# A minibinder against a bacterial heterodisulfide reductase subunit A-like protein

The target is a bacterial heterodisulfide reductase subunit A-like protein, possibly a single domain of it.

Target sequence: MAEQTLPRFIQCMCRGDCPGFTQLNVWSLVNYVRNELDVEYTIVHPQLCVDDGDRFWQDLAKPGLTYVVGGCDPKMQRKMYKDAMAAVGADFDQQVVALDLRNMPTEEAMQKVAAALEKLSSSTS

Starting binder sequence: GKLIKISDIMVNKEYKEAFEYIFEELEKQGIIVDLIKSSVLLKKMKDYSLLIMMFRDINDNKYVLRFIELKNGYLIFLN

This is the structural model for those sequences.
Amino acid sequence: MAEQTLPRFIQCMCRGDCPGFTQLNVWSLVNYVRNELDVEYTIVHPQLCVDDGDRFWQDLAKPGLTYVVGGCDPKMQRKMYKDAMAAVGADFDQQVVALDLRNMPTEEAMQKVAAALEKLSSSTS
Amino acid sequence: GKLIKISDIMVNKEYKEAFEYIFEELEKQGIIVDLIKSSVLLKKMKDYSLLIMMFRDINDNKYVLRFIELKNGYLIFLN
């Protein structure tokens, strides 16, 4: 049985016009994750790396929770999100599993998210 | 605060049209959504799903709209 504190899934749309996401149906992915996998909730955000992204993390992030984030390059995610998370006492390196979901079809992204969640679940045994 | 009203929407897991309707209804009520400052949270509950729209309008005012998504595909606005 997974821990009571389930991971949260957050999907960035990258403004909806990034070439890396032309194969990905974001709503199909999010519906798969929230309906078939063990997560506390799912969130879709249009673009986490600009303007509203800092406020989003400062409003959402709490210490001790795990966030699986679907988006672009994990090193870029870390660069863009870590300071906003730190401002509220959260820690990107301890709390975020960053997934690069660019350049793949929806089914492949579903499998990648499922594998990340399975790895998190098995690490608590 | 503003009194917002949104009619029940049949979603059937196809959210694009539902969000377009919601944004149009908000515009009729004087609220122009800043799409880049928006997010949608979906949370599975025991007997229904919770759908929360969190956004800012073009004047940077913050809104939180809560809906219940029923298993039959209806999205019911709460407040």

All structures and binding effects here are computed rather than measured, and the predictions may be mistaken.

## Target R55 and the binder's second strand

The first variant, R56→G in the binder's third strand, is predicted to be damaging. Binder R56 rests against target R55 despite their shared positive charge. Glycine removes that repulsion, but it also gives up the packing and tends to weaken a strand. The variant has no reliable modelled pose, so these causes cannot be separated. The starting design remains the current lead.

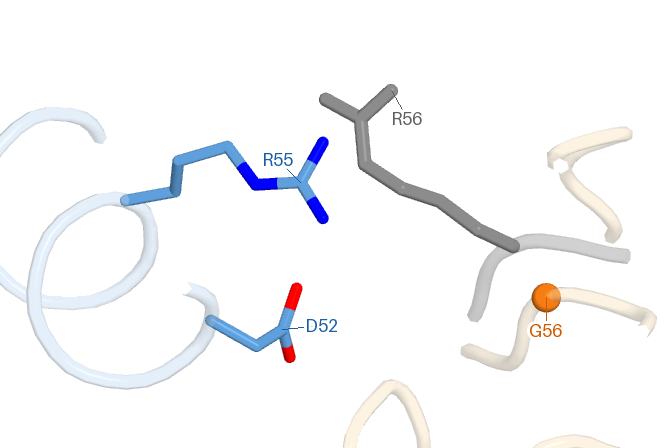
R56→G near target D52 and R55, with the old side chain in gray, the new one in orange and target residues in blue. Here and below, any dashes link polar atoms that lie close in one sampled model; some don't hold up in repeat predictions, and the text doesn't count them.

L41→M, in the binder's second strand, is predicted to be tolerated, with no real change. Both leucine and methionine lie against target Y41 and I43, which suggests that either flexible or branched nonpolar side chains can cover this patch. Leucine stays.

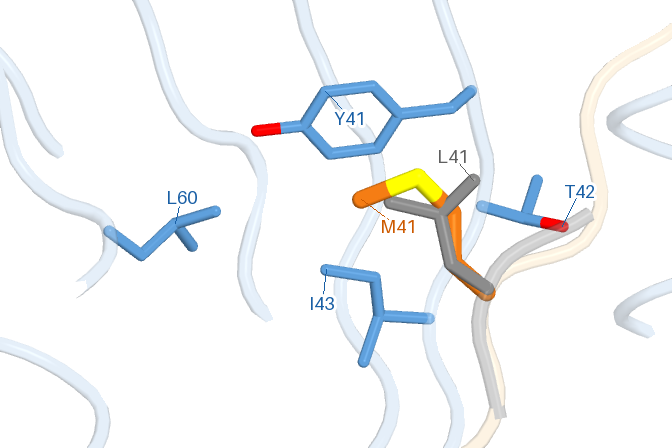
L41→M with target Y41, T42, I43 and L60.

S38→Y, earlier in the same strand, outperforms the current lead in silico. The small serine only grazes target V44, H45, P46 and D52, whereas tyrosine settles against P46. Aromatic rings pair well with proline, a plausible source of the gain, and binder S39 also picks up a contact with target F56. This variant becomes the current lead.

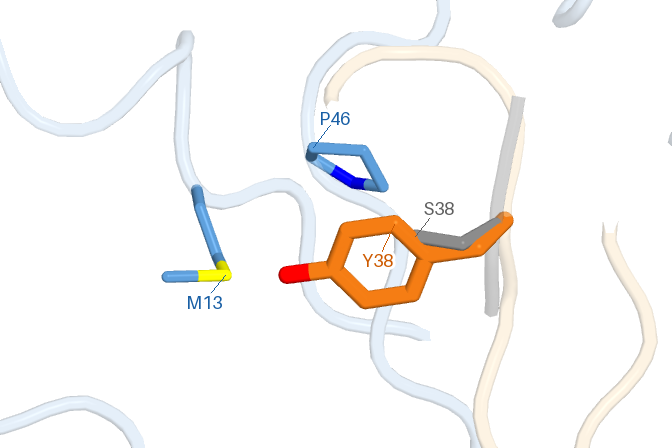
S38→Y with target M13 and P46.

The calculation disfavors K43→A. Binder K43 serves two purposes in the second strand: its charged tip forms a salt bridge with target E40, and its long stem lies on target Y41. Alanine hardly reaches either, which probably explains the setback. Binder L42 also slips off target W27, and the lysine is kept.

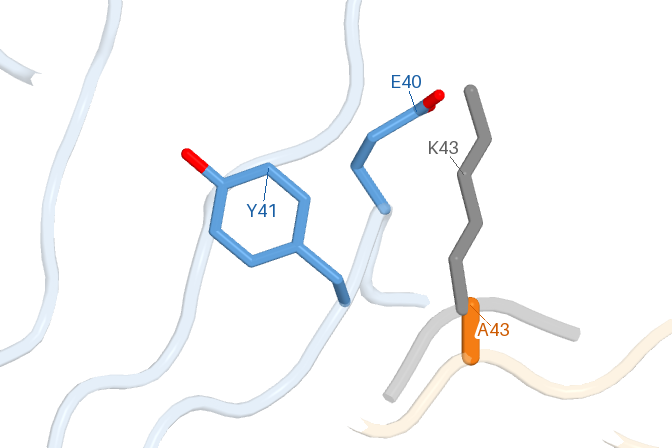
K43→A with target E40 and Y41.

K13→R, in a binder loop, is predicted to be neutral. The lysine residue has a backbone hydrogen bond with target N31 and sits near the like-charged target R34. Arginine makes no lasting contact, and binder L42 again leaves target W27. Losing a hydrogen bond may be offset by escaping a repulsion, or this loop may simply matter little. The current lead is unchanged.

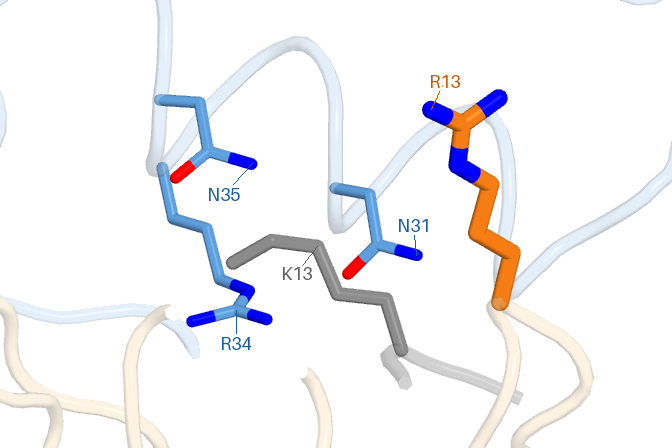
K13→R with target N31, R34 and N35.

R56→K is predicted to destabilize the complex. Lysine keeps a positive charge near target R55 but no longer packs against it. Binder D60 also loses its salt bridge to R55, and binder K37 is no longer close to that residue. Together with the glycine result, this suggests that arginine's flat guanidinium group helps organize the area in a way that charge alone cannot. R56 stays.

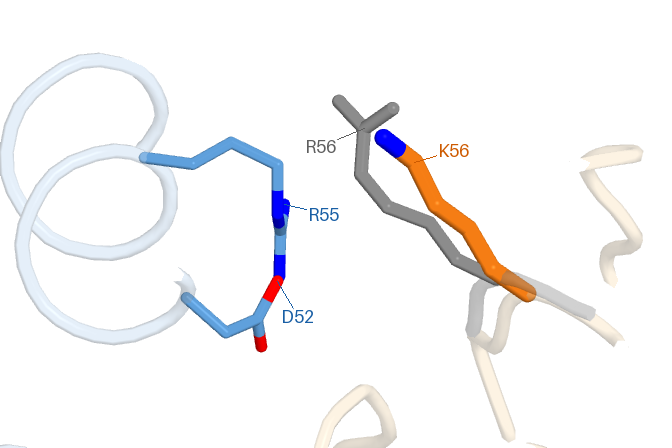
R56→K with target D52 and R55.

Y38→V underperforms in silico. Valine suits a strand, but like the original serine it merely brushes target V44, H45, P46 and D52. The three residues seen at this binder position point the same way: the benefit seems to need a side chain large enough to cover target P46. Tyrosine is retained.

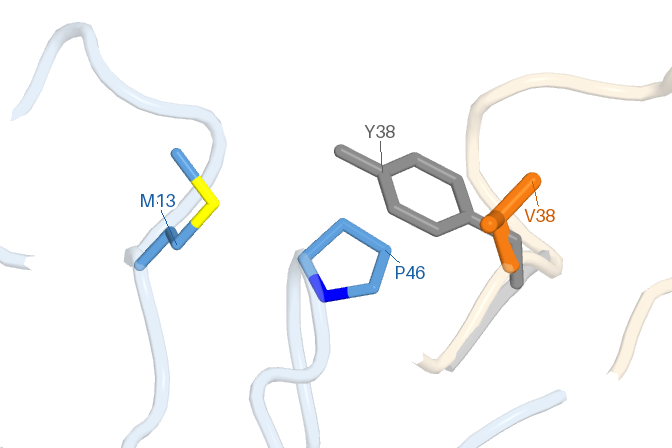
Y38→V with target M13 and P46.

L42→V is disfavored by the calculation. Binder L42 pairs through its backbone with the target strand at T42, while its side chain reaches the helical target residues W27 and R34. Valine preserves the pairing and the R34 contact but falls short of W27. Reduced nonpolar coverage is a possible cause, although K13→R loses the same contact without penalty. Leucine remains.

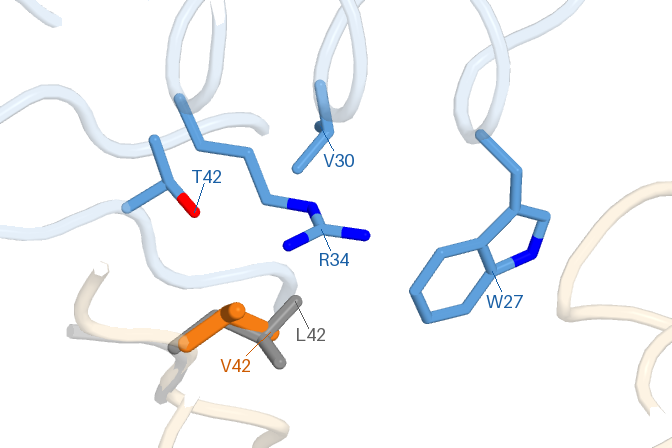
L42→V with target W27, V30, R34 and T42.

## Target W27 and the polar rim

F19→I, in the binder's first helix, is predicted to be advantageous. Isoleucine lies against target W27, as phenylalanine does, and the other changes are in the surroundings. Binder K16 now meets W27 and binder K44 packs against target R34, while binder L42 loses touch with W27. The smaller side chain may let the helix sit differently against the tryptophan. The variant becomes the current lead, carrying Y38 and I19.

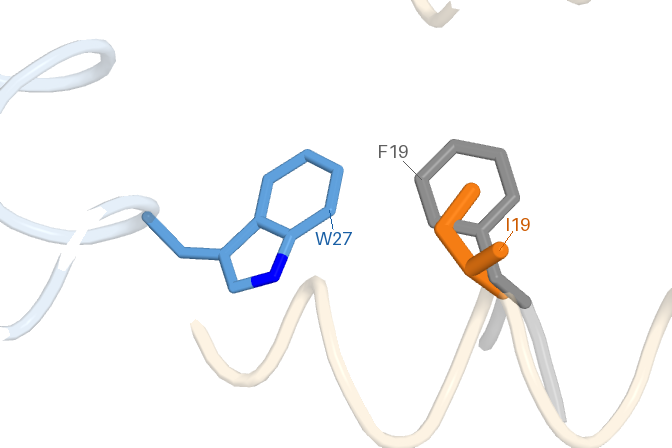
F19→I with target W27.

M10→K leaves the predicted binding essentially unchanged. Neither residue at this site in the binder's first strand holds a contact with the target, so the indifference is unsurprising. A backbone hydrogen bond from binder Y38 to target H45 disappears, as does the packing of binder K44 on target R34, with no evident cost. The mutation is not carried forward.

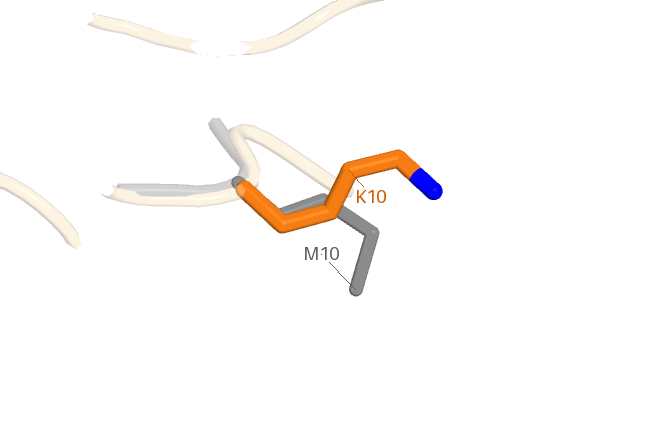
M10→K, with no target residue close enough to be drawn.

K44→R, at the far end of the binder's second strand, is predicted to be tolerated but brings no gain. Lysine leans on target R34 and donates a hydrogen bond to the backbone of target N35. Arginine packs against both residues without that bond, apparently an even exchange. The current lead keeps K44.

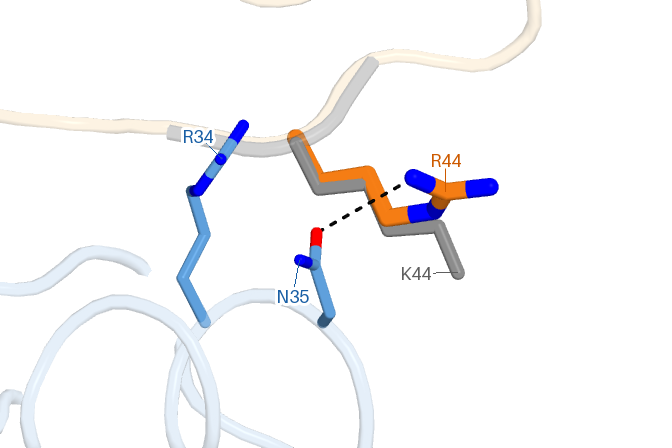
K44→R with target R34 and N35.

The calculation is indifferent to K62→R in the binder's fourth strand. Either side chain forms a salt bridge with target D59. Unlike binder position 56, this site seems to accept both long, positively charged residues equally, and lysine stays.

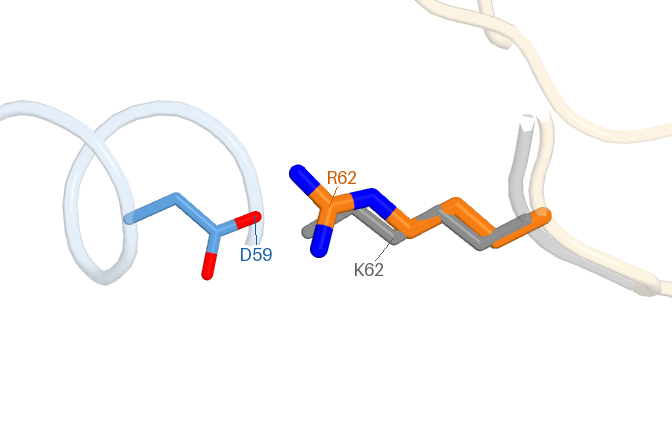
K62→R with target D59.

The double mutation K37→H and R56→Y is predicted to be severely damaging. In a binder loop, histidine keeps the contact that K37 makes with target D52. Tyrosine still packs on target R55 and adds a hydrogen bond to target D59, and both like-charge encounters with R55 vanish.

These local changes look helpful, yet binder K16 and I19 both come away from target W27, and binder Y38 loses its backbone bond to target H45. The binder may have shifted as a whole. Neither mutation can be blamed individually, and both are dropped.

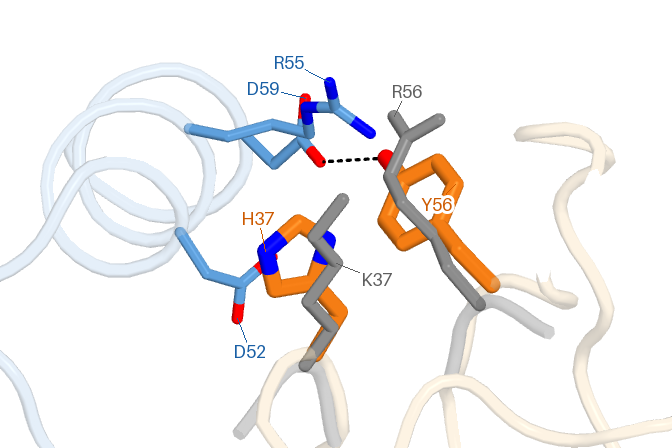
K37→H and R56→Y with target D52, R55 and D59.

V40→T is predicted to destabilize the complex greatly. Binder V40, in the second strand, pairs backbone to backbone with target V44 and packs on target W27. Threonine has nearly the same shape and keeps both interactions. Elsewhere, binder I36 gains target P46 and binder L42 regains W27, while binder K16 leaves W27 and binder K37 moves away from target R55.

These contacts do not explain so large a drop. A likely chemical reason is the cost of burying a hydroxyl group beside the tryptophan in place of a methyl group. Valine is kept.

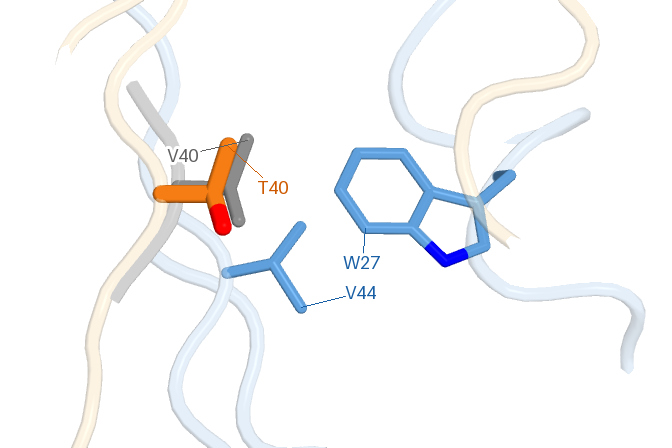
V40→T with target W27 and V44.

D60→M, in the binder's fourth strand, underperforms by a wide margin in silico. Aspartate forms a salt bridge with target R55, which also has the positive binder residues K37 and R56 nearby. Methionine cannot balance those charges, and that may be why the variant fares so poorly. Its placement on the target is too uncertain to read new contacts from. D60 stays.

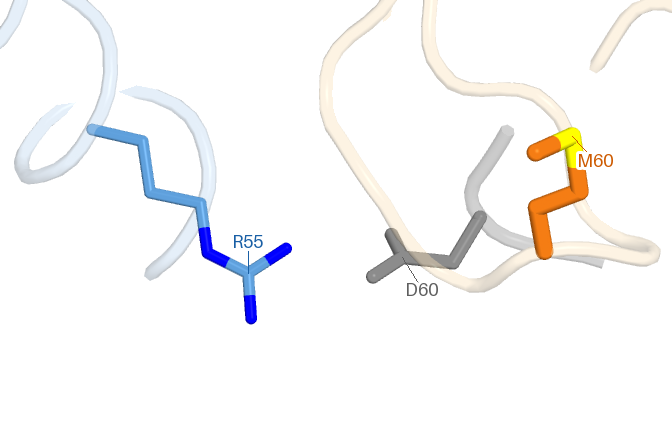
D60→M with target R55.

## The target's W27–R34 helix and neighboring surface

Y15→M together with M54→W is predicted to stabilize the complex. In the binder's first helix, Y15 packs on target W27 and N31 and forms a hydrogen bond with target R34, whereas methionine keeps only the W27 contact. In the third strand, M54 has no consistent partner, but tryptophan reaches target I43 and F56. Binder L42 returns to W27, while binder K44 and S49 give up their contacts with R34.

New nonpolar burial by the tryptophan is an attractive explanation, but neither mutation is tested alone, so the credit belongs to the pair. Both join Y38 and I19 in the current lead.

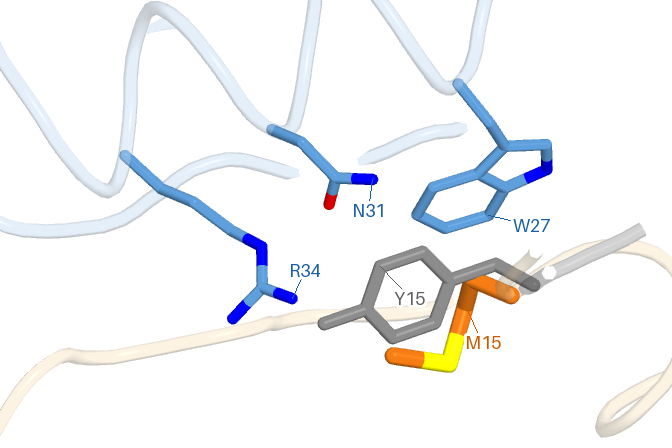
Y15→M with target W27, N31 and R34.

The combination of L42→Y and K62→I is disfavored by the calculation. Tyrosine maintains the backbone pairing with target T42 and the packing on target R34 but, like valine earlier, misses target W27. Isoleucine abandons the salt bridge to target D59 and finds no other stable partner. Either loss could contribute, and the current lead keeps L42 and K62.

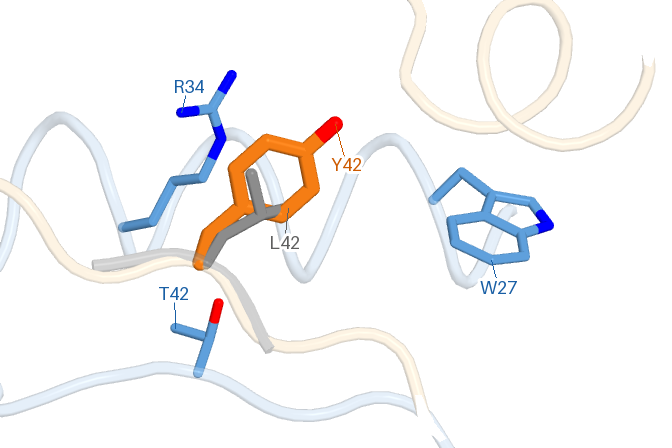
L42→Y with target W27, R34 and T42.

E69→W, in the binder's fourth strand, is predicted to be damaging. Glutamate forms a salt bridge with target R34. Tryptophan could in principle stack on an arginine, but here it scarcely meets it. Binder S49 recovers its hydrogen bond to R34, while binder V40 and L42 both lose target W27. The missing charge pair and the disturbed packing probably outweigh that recovery, and E69 is retained.

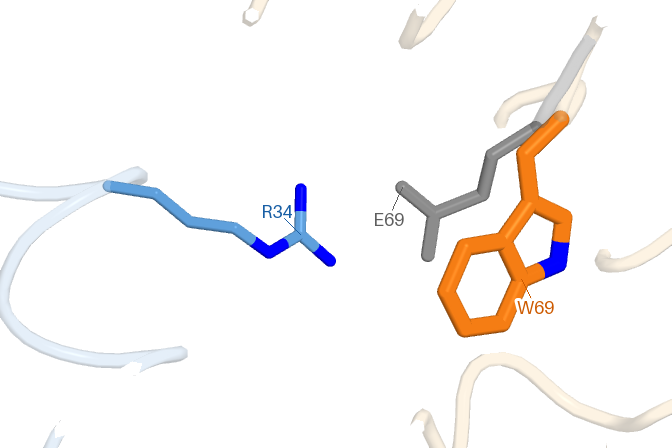
E69→W with target R34.

V40→I is predicted to be tolerated, performing about as well as the current lead. Isoleucine preserves the packing on target W27 and the backbone pairing with target V44. Set beside the threonine result, this suggests that the position can take a little extra bulk provided that it stays nonpolar. Valine remains.

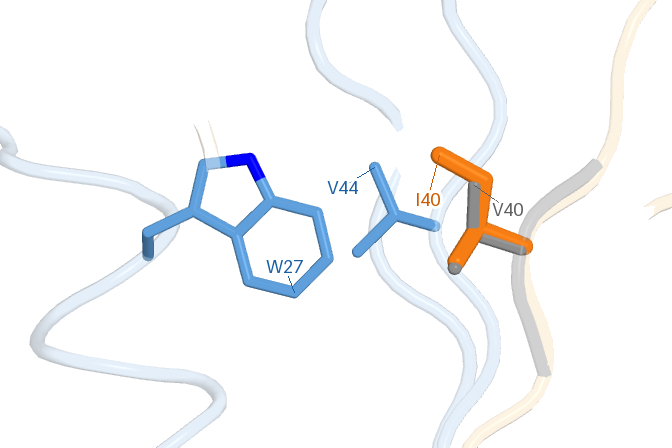
V40→I with target W27 and V44.

## The complete interface

The best design overall is the lead that emerges from the Y15→M and M54→W variant and also carries S38→Y and F19→I. It far outperforms the starting design in silico, and its interface is predicted with confidence.

Final binder sequence: GKLIKISDIMVNKEMKEAIEYIFEELEKQGIIVDLIKYSVLLKKMKDYSLLIMWFRDINDNKYVLRFIELKNGYLIFLN

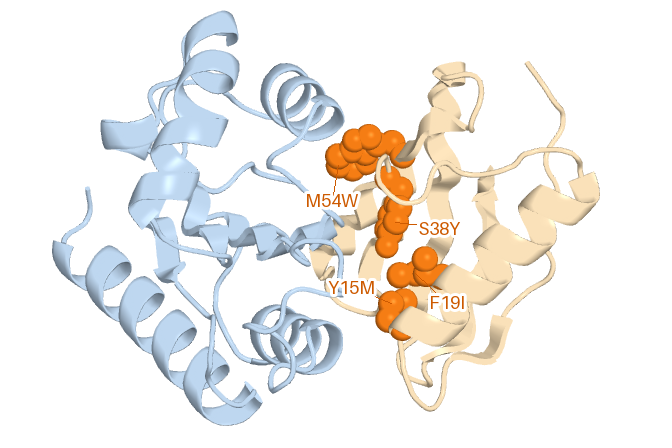
The whole final complex, with the target in pale blue, the binder in pale orange and the side chains that differ from the start as orange spheres.

The predictions favor a binder strand that pairs with the target's own, through the backbones of binder positions 40 and 42 opposite target V44 and T42. They favor nonpolar side chains around target W27: valine or isoleucine at binder position 40, leucine at 42 and isoleucine over phenylalanine at 19. Leucine or methionine at binder position 41 covers target Y41 and I43, and tyrosine at 38 covers target P46. Tryptophan at binder position 54, against target I43 and F56, is favored in combination with methionine at 15, against target W27.

Around this core, the calculation favors matched charges: binder K43 with target E40, binder D60 with target R55, and binder E69 with target R34. Lysine and arginine serve equally at binder position 62, opposite target D59, and at 44, beside target N35. Arginine is preferred at binder position 56, even though it lies against another arginine.

The largest predicted penalties come from a polar side chain at binder position 40, from removing the acid at 60 and from the K37→H and R56→Y pair. Small residues at 38, 42 and 43 are also disfavored, as is trading the glutamate at 69 for tryptophan. Apparent charge repulsions call for caution, since every replacement tried for binder R56 gives a variant with poorer predicted binding.